The target is a DUF6074 family protein from Bradyrhizobium, possibly a single domain of it.

Target sequence: MAEVLPFPIARRRDFIRKQATHAARMNPDAAVRYVERQLLAQRDAMRRRGIAESLINRELHGMTAAMYAEFLQARSVMGGA

Starting design, an 85-residue minibinder: SKLLKYLRKEAKKLKAAKKANDEDAFYNIAFNTAKELFRKVLHGEVESLMEKSSSSNISKLIKLLLTAGVYYDDFDDFDDFDDFD

Predicted structure:
């Protein structure tokens, strides 16, 4: 059991891309609420694992920026729909 | 511009948190600012501001909040927030 901290970069990237793509199909207000809910669920999961709060805050911020970037890119691709 | 006033106010809070060596406050402000900025992008409120200030520190802050993140260690590079119009 070598991975006590939440460092699964590849799994994080796939999660972010999937959630952002899904949210891009929603109306703007629903998308904002959905994305925030997913990010806070990740914060709660990290807290349950006992991750230090300072690490959670830094990780959450990075995930948030990546999520918004993927969302905006996905929405640009879907602009015709 | 209400968005410009909002971002200027939030940038001042980030600068104050950095000056106070309060990394947790810094990231809480950054998280909330990014969320509100994201909401405004989806409502079409950011694009005109980006056009007006494409080379300003506000444009740089918006880009970082939405794509790469604003990090505590790098924030001193935005000392010019007080000088833009």
């Amino acid at each position: 059991m070598a991975e006590v901290l939440p460092f699964p970069i590849a799994r994080r990237r796939d999660f972010i891309r999937k959630q952002a793509t899904h949210a891009a199909r929603m109306n703007p207000d629903a998308a904002v609420r959905y994305v925030e809910r997913q990010l806070l669920a990740q914060r709660d999961a990290m807290r349950r694992r006992g991750i230090a709060e300072s690490l959670i805050n830094r990780e959450l911020h990075g995930m948030t920026a990546a999520m918004y970037a993927e969302f905006l890119q996905a929405r640009s691709v879907m602009g015709g729909a | 511009s209400k968005l410009l006033k909002y971002l200027r106010k939030e940038a001042k809070k980030l600068k104050a948190a950095k000056k106070a060596n309060d990394e947790d406050a810094f990231y809480n402000i950054a998280f909330n600012t990014a969320k509100e900025l994201f909401r405004k992008v989806l409502h079409g409120e950011v694009e005109s501001l980006m056009e007006k200030s494409s080379s300003s520190n506000i444009s740089k802050l918006i880009k970082l909040l939405l794509t790469a993140g604003v990090y505590y260690d790098d924030f001193d590079d935005f000392d010019d927030f007080d000088d833009f119009d």

All structures and binding effects here are computed, and would need confirming by experiment.

The binder lays its helix 2 along a helical face of the target. At one end, binder Tyr27 meets target Asn57, Arg58 and His61, and binder Phe31 meets target Leu40, Leu60 and Thr64. Further along, binder Phe38 sits among target Val32, Tyr68, Phe71 and Leu72, while binder Leu42 reaches target Pro28, Phe71 and Arg75. Binder Lys35 forms a salt bridge with target Glu36. Helix 4 adds contacts through binder Leu66, Val70 and Tyr71.

## Mutant 1: A34L/V70R

Were the binder to take on A34L/V70R, the predicted result would be a loss of binding. Binder Ala34 in helix 2 rests against target Tyr68, and binder Val70 in helix 4 makes a backbone hydrogen bond to target His61. Both replacements add bulk and one adds charge, but the mutant cannot be placed reliably, so neither can be singled out.

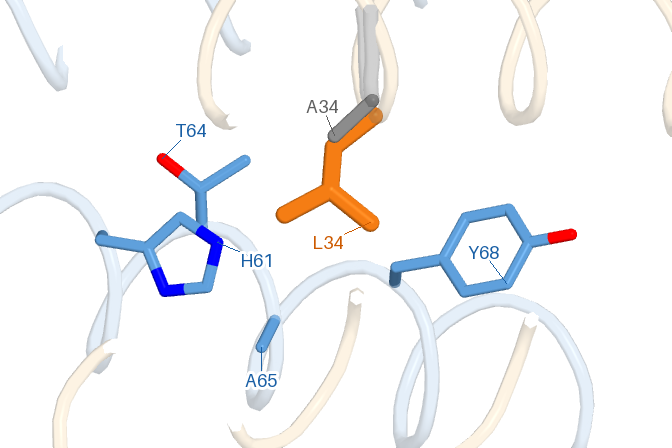
A34L near target His61, Thr64, Ala65 and Tyr68, with the old side chain gray, the new one orange and the target's residues blue. Throughout, dashed lines are the polar contacts of just the one model drawn; the text counts only contacts that most of the models share.

## Mutant 2: A34I

If A34I is applied, binding is expected to stay about flat. Isoleucine keeps the contact with target Tyr68 and extends to Thr64, while binder Lys35 picks up target Val32. This pose apparently has room for a larger side chain but gains little from it. The starting design remains the running best.

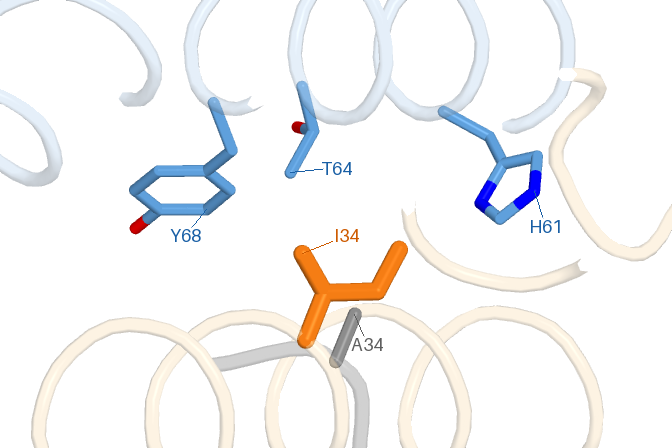
A34I with target His61, Thr64 and Tyr68.

## Mutant 3: L66V/T67D

Carrying L66V/T67D, the binder is impaired in predicted binding relative to the running best. In helix 4, Leu66 leans on target Tyr68 and shares a backbone hydrogen bond with target Ala69, while Thr67 only grazes target Ala65 and Ala69. A shorter side chain or a charge beside nonpolar surface could be responsible, but no dependable pose emerges to tell.

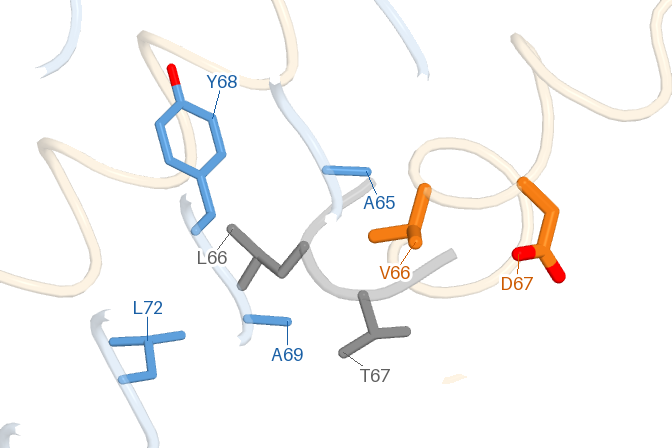
L66V/T67D laid onto the earlier design's pose, with target Ala65, Tyr68, Ala69 and Leu72.

## Mutant 4: T67E/G69L

T67E/G69L in the binder's helix 4 is predicted to strongly disfavor binding. Like Thr67, binder Gly69 only skims the target, in its case at His61 and Ala65. Glutamate brings charge and leucine much more volume, either of which may be hard to accommodate. The mutant's placement is too uncertain to say.

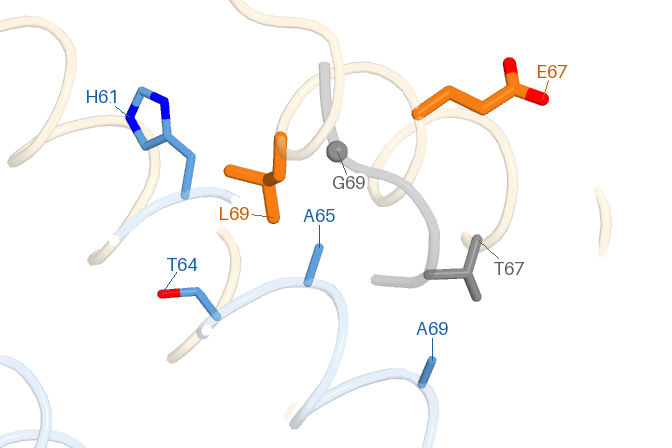
T67E/G69L with target His61, Thr64, Ala65 and Ala69.

## Mutant 5: E23L/L66Y

The change is E23L/L66Y, and the computed verdict is destabilizing for binding. Binder Glu23 in helix 2 has no consistent contact, whereas Leu66 lies against target Tyr68. That makes the larger, more polar Tyr66 the likelier cause, though the replacements are not separated and the pose is unresolved.

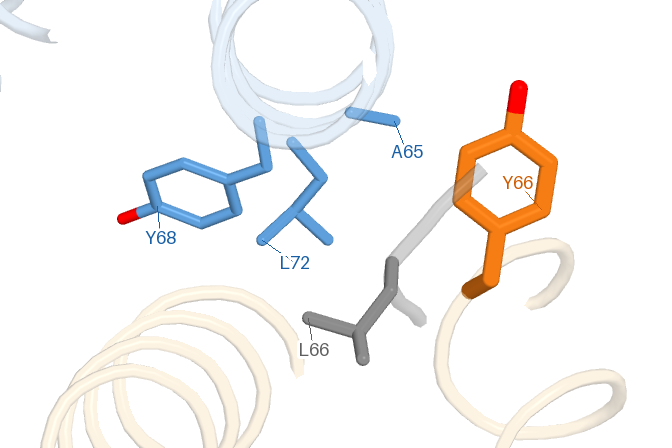
L66Y laid onto the earlier design's pose, with target Ala65, Tyr68 and Leu72.

## Mutant 6: A34G/L42E

For the A34G/L42E mutant, modelled binding is weaker than that of the running best. Glycine removes the methyl group facing target Tyr68 and tends to loosen a helix. Glutamate puts a charge by target Pro28 and Phe71, albeit with Arg75 nearby. Either could hurt, and no trustworthy pose distinguishes them.

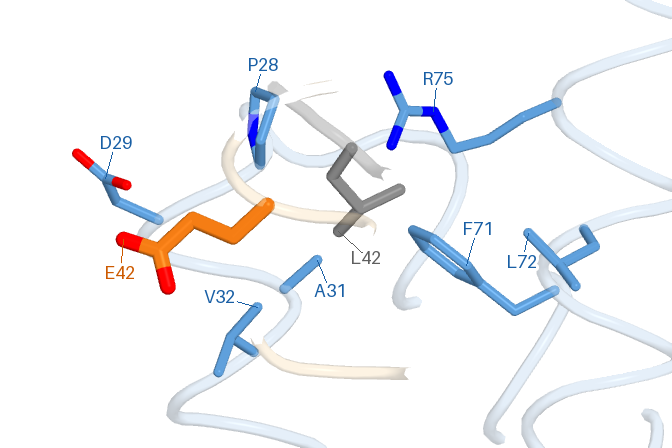
L42E with target Pro28, Asp29, Ala31, Val32, Phe71, Leu72 and Arg75.

## Mutant 7: F38L

Were the binder to take on F38L, the result would be a large predicted improvement in binding. The pose shifts: Leu38 keeps target Tyr68 but trades Val32, Phe71 and Leu72 for Thr64 and Met67. Binder Ala30 and Phe31 gain target His61 as Tyr27 leaves it, and binder Ala34 moves from target Tyr68 to Thr64. The Lys35 salt bridge is lost. The smaller, more flexible side chain probably lets helix 2 seat better, and this mutant becomes the running best.

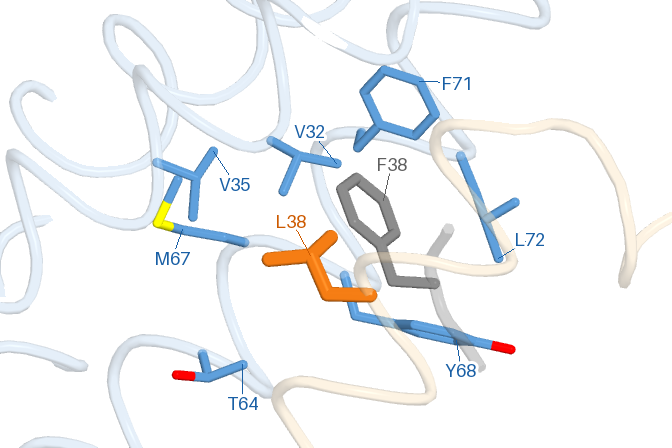
F38L with target Val32, Val35, Thr64, Met67, Tyr68, Phe71 and Leu72.

## Mutant 8: A30Q/L42Y

If A30Q/L42Y is applied, predicted binding falls sharply. Binder Ala30 now sits against target His61, and Leu42 against target Ala31, Val32 and Phe71. Both replacements are larger and more polar, so crowding is plausible, but there is no reliable model of the complex to confirm it.

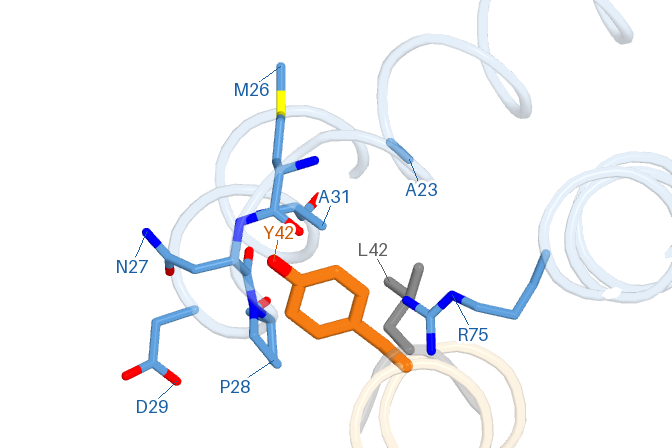
L42Y laid onto the earlier design's pose, with target Ala23, Met26, Asn27, Pro28, Asp29, Ala31 and Arg75.

## Mutant 9: L65R

Carrying L65R, the binder is severely impaired in computed binding. Leu65 in helix 4 makes a backbone hydrogen bond to target His61, whereas Arg65 merely brushes target Tyr68, Ala69 and Leu72. Binder Leu66 also loses its bond to His61, and binder Lys35 and Glu47 lose target Leu39 and Leu72. New contacts from binder Tyr27, Leu38 and Val70 do not compensate. Arginine appears to displace helix 4 without finding a partner for its charge.

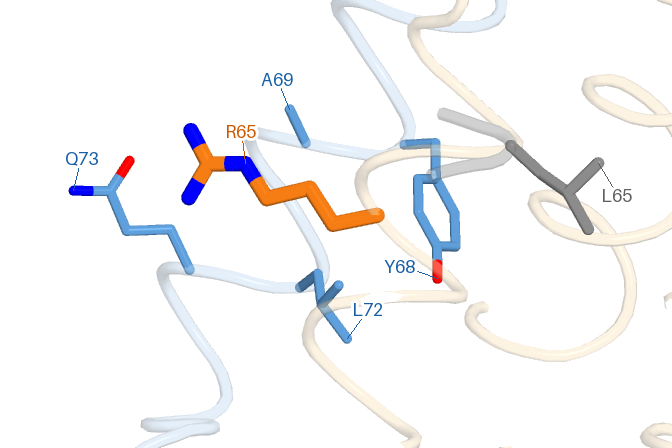
L65R, with the old binder laid onto the new pose, beside target Tyr68, Ala69, Leu72 and Gln73.

## Mutant 10: L37I

L37I in the binder's helix 2 has a roughly neutral influence on predicted binding. Both isomers rest on target Tyr68, which seems to accept either shape. Binder Leu42 gains target Val35 while binder Val41 loses target Leu72. The running best is unchanged.

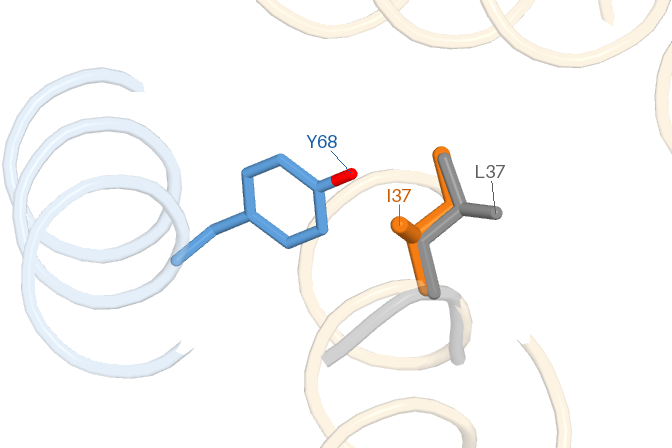
L37I beside target Tyr68.

## Mutant 11: V41A/L42I

The change is V41A/L42I, and the computed verdict is stabilizing for binding. Binder Ala41 keeps target Tyr68, gives up Phe71 and Leu72, and gains a backbone hydrogen bond to Arg75. Ile42 retains target Ala31, Val32 and Phe71 and adds Pro28 and Val35, which binder Leu38 now also reaches. Trimming one side chain may let its neighbor settle into this hydrophobic patch, though the credit belongs to the pair. Both are carried forward.

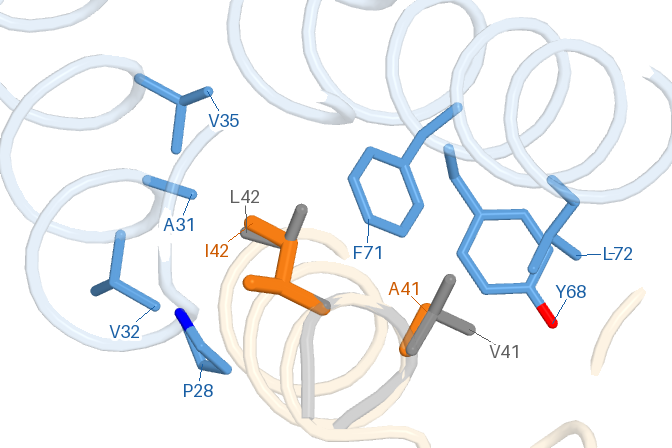
V41A/L42I with target Pro28, Ala31, Val32, Val35, Tyr68, Phe71 and Leu72.

## Mutant 12: L38G

For the L38G mutant, predicted binding is far weaker than that of the running best. Leucine fills the space among target Val35, Thr64, Met67 and Tyr68, while glycine scarcely reaches Tyr68. Binder Leu37 and Ala41 lose that ring too, and binder Asp24 loses its hydrogen bond to target Ser54. Despite new contacts with target His61, emptying the hydrophobic center seems to loosen the interface.

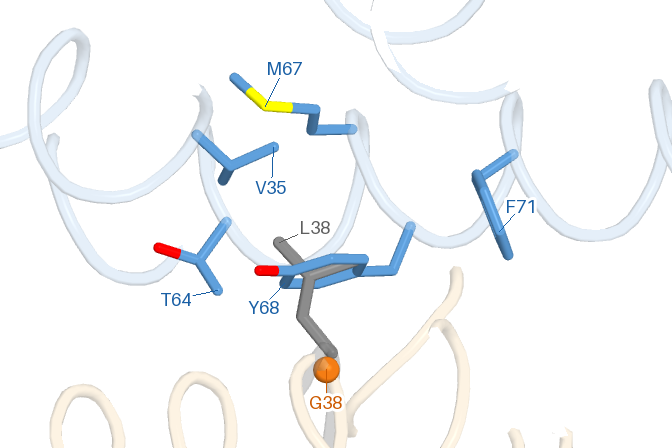
L38G with target Val35, Thr64, Met67, Tyr68 and Phe71.

## Mutant 13: Y27D/L38D

Were the binder to take on Y27D/L38D, a large loss of binding would be expected. Asp27 removes the ring lying against target Ser54, Asn57 and Arg58, and Asp38 puts a charge into the hydrophobic center. Burying a carboxylate is generally costly, but with paired replacements and no credible pose, that explanation is an inference.

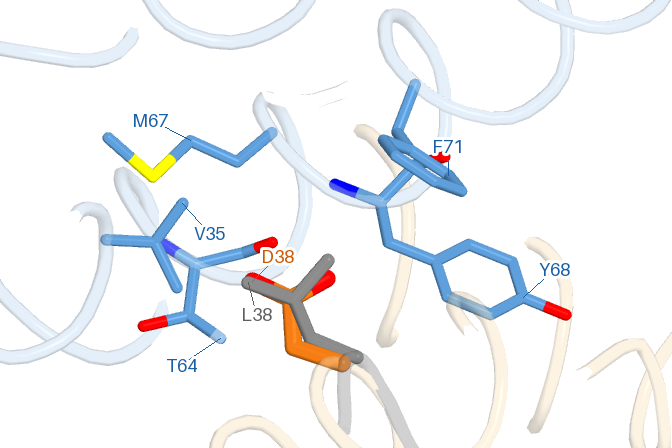
L38D laid onto the earlier design's pose, with target Val35, Thr64, Met67, Tyr68 and Phe71.

## Mutant 14: L37I/G69A

If L37I/G69A is applied, predicted binding goes up. Binder Ile37 meets target Tyr68 as leucine does. Binder Gly69 only skims target Arg58 and His61, whereas Ala69 sits against His61 and may also steady helix 4. Since L37I alone is neutral on an earlier background, G69A is the likelier contributor. The leucine in mutant 4 may simply be too large for this spot. Both replacements join the running best.

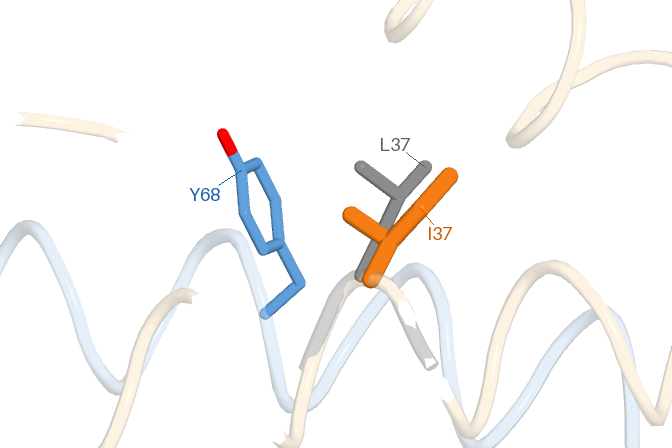
L37I beside target Tyr68.

## Mutant 15: Y27R

Carrying Y27R, the binder is impaired in modelled binding. Tyr27 spans target Ser54, Asn57 and Arg58, while arginine keeps only Arg58 and brings a like charge close to it. Binder Ala30 and Leu65 lose their contacts with target His61, and binder Lys35 loses target Leu39. Repulsion and loss of the ring probably both matter.

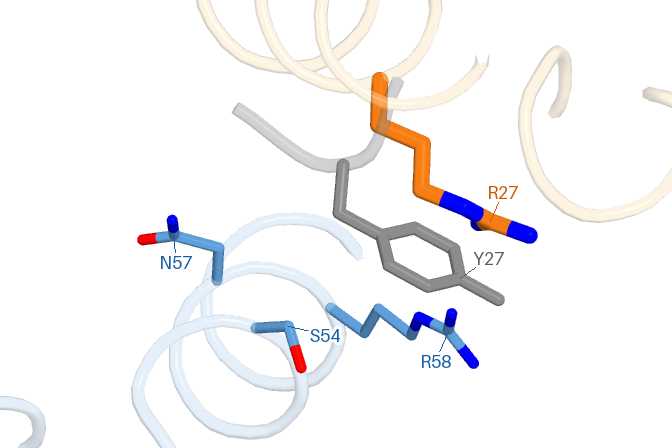
Y27R with target Ser54, Asn57 and Arg58.

## Mutant 16: F31Y/L38I

F31Y/L38I in the binder's helix 2 is predicted to strongly disfavor binding. Tyr31 meets target Asn57, Leu60 and His61 just as phenylalanine does. Ile38 keeps target Thr64, Met67 and Tyr68 but loses Val35. So small a change in contacts does not explain the drop, and neither the added hydroxyl nor the altered branching is tested alone.

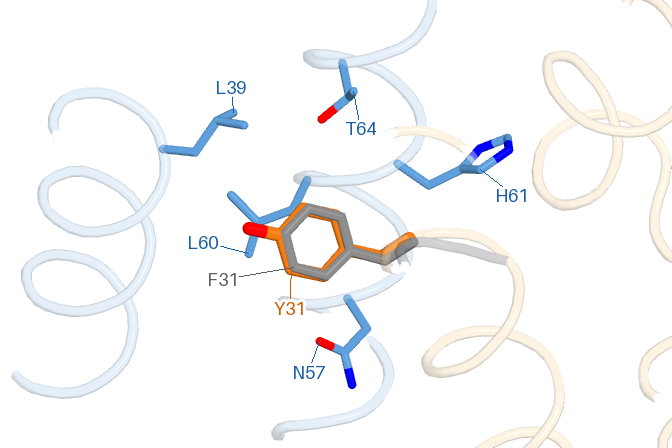
F31Y with target Leu39, Asn57, Leu60, His61 and Thr64.

## The resulting design

The overall best is mutant 14, carrying L37I/F38L/V41A/L42I/G69A. Its interface is modelled with confidence, and its predicted binding is far better than that of the starting design.

Final sequence: SKLLKYLRKEAKKLKAAKKANDEDAFYNIAFNTAKEILRKAIHGEVESLMEKSSSSNISKLIKLLLTAAVYYDDFDDFDDFDDFD

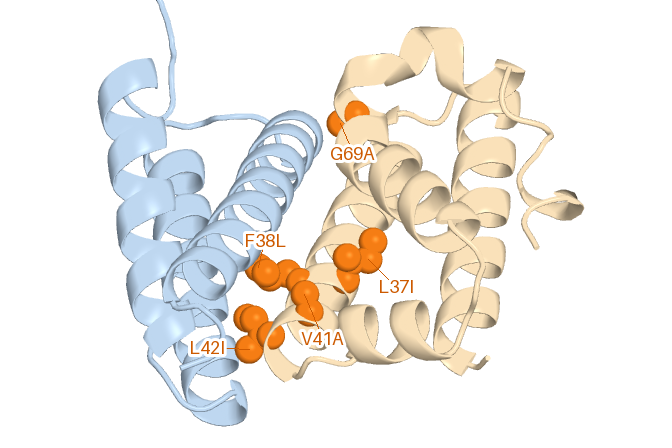
The whole final complex, with the target pale blue, the binder pale orange and side chains that differ from the start as orange spheres.

## What this target wants

The predictions favor a helix presenting medium-sized aliphatic side chains to the target's hydrophobic face. Binder position 38 is central, with leucine fitting among target Val35, Thr64, Met67 and Tyr68 much better than phenylalanine or glycine. Ile42, paired with a small Ala41, covers the patch around target Pro28, Val32 and Phe71. Position 37 accepts leucine or isoleucine against target Tyr68.

Around target His61, the favored design has binder Phe31, small alanines at 30 and 69, and backbone hydrogen bonds from Leu65 and Leu66. Binder Tyr27 covers target Ser54, Asn57 and Arg58. Polar links line the rim: binder Asp24, Arg39, His43 and Glu47 pair with target Ser54, Glu36, Asp29 and Arg75 respectively, though none is tested by replacement.

The predictions argue against arginine at binder positions 27 and 65 and against emptying position 38. On the weaker evidence of paired replacements, they also discourage acidic residues at 27, 38, 42 and 67, isoleucine at 38, tyrosine at 31, 42 and 66, and bulk at 30 and 69.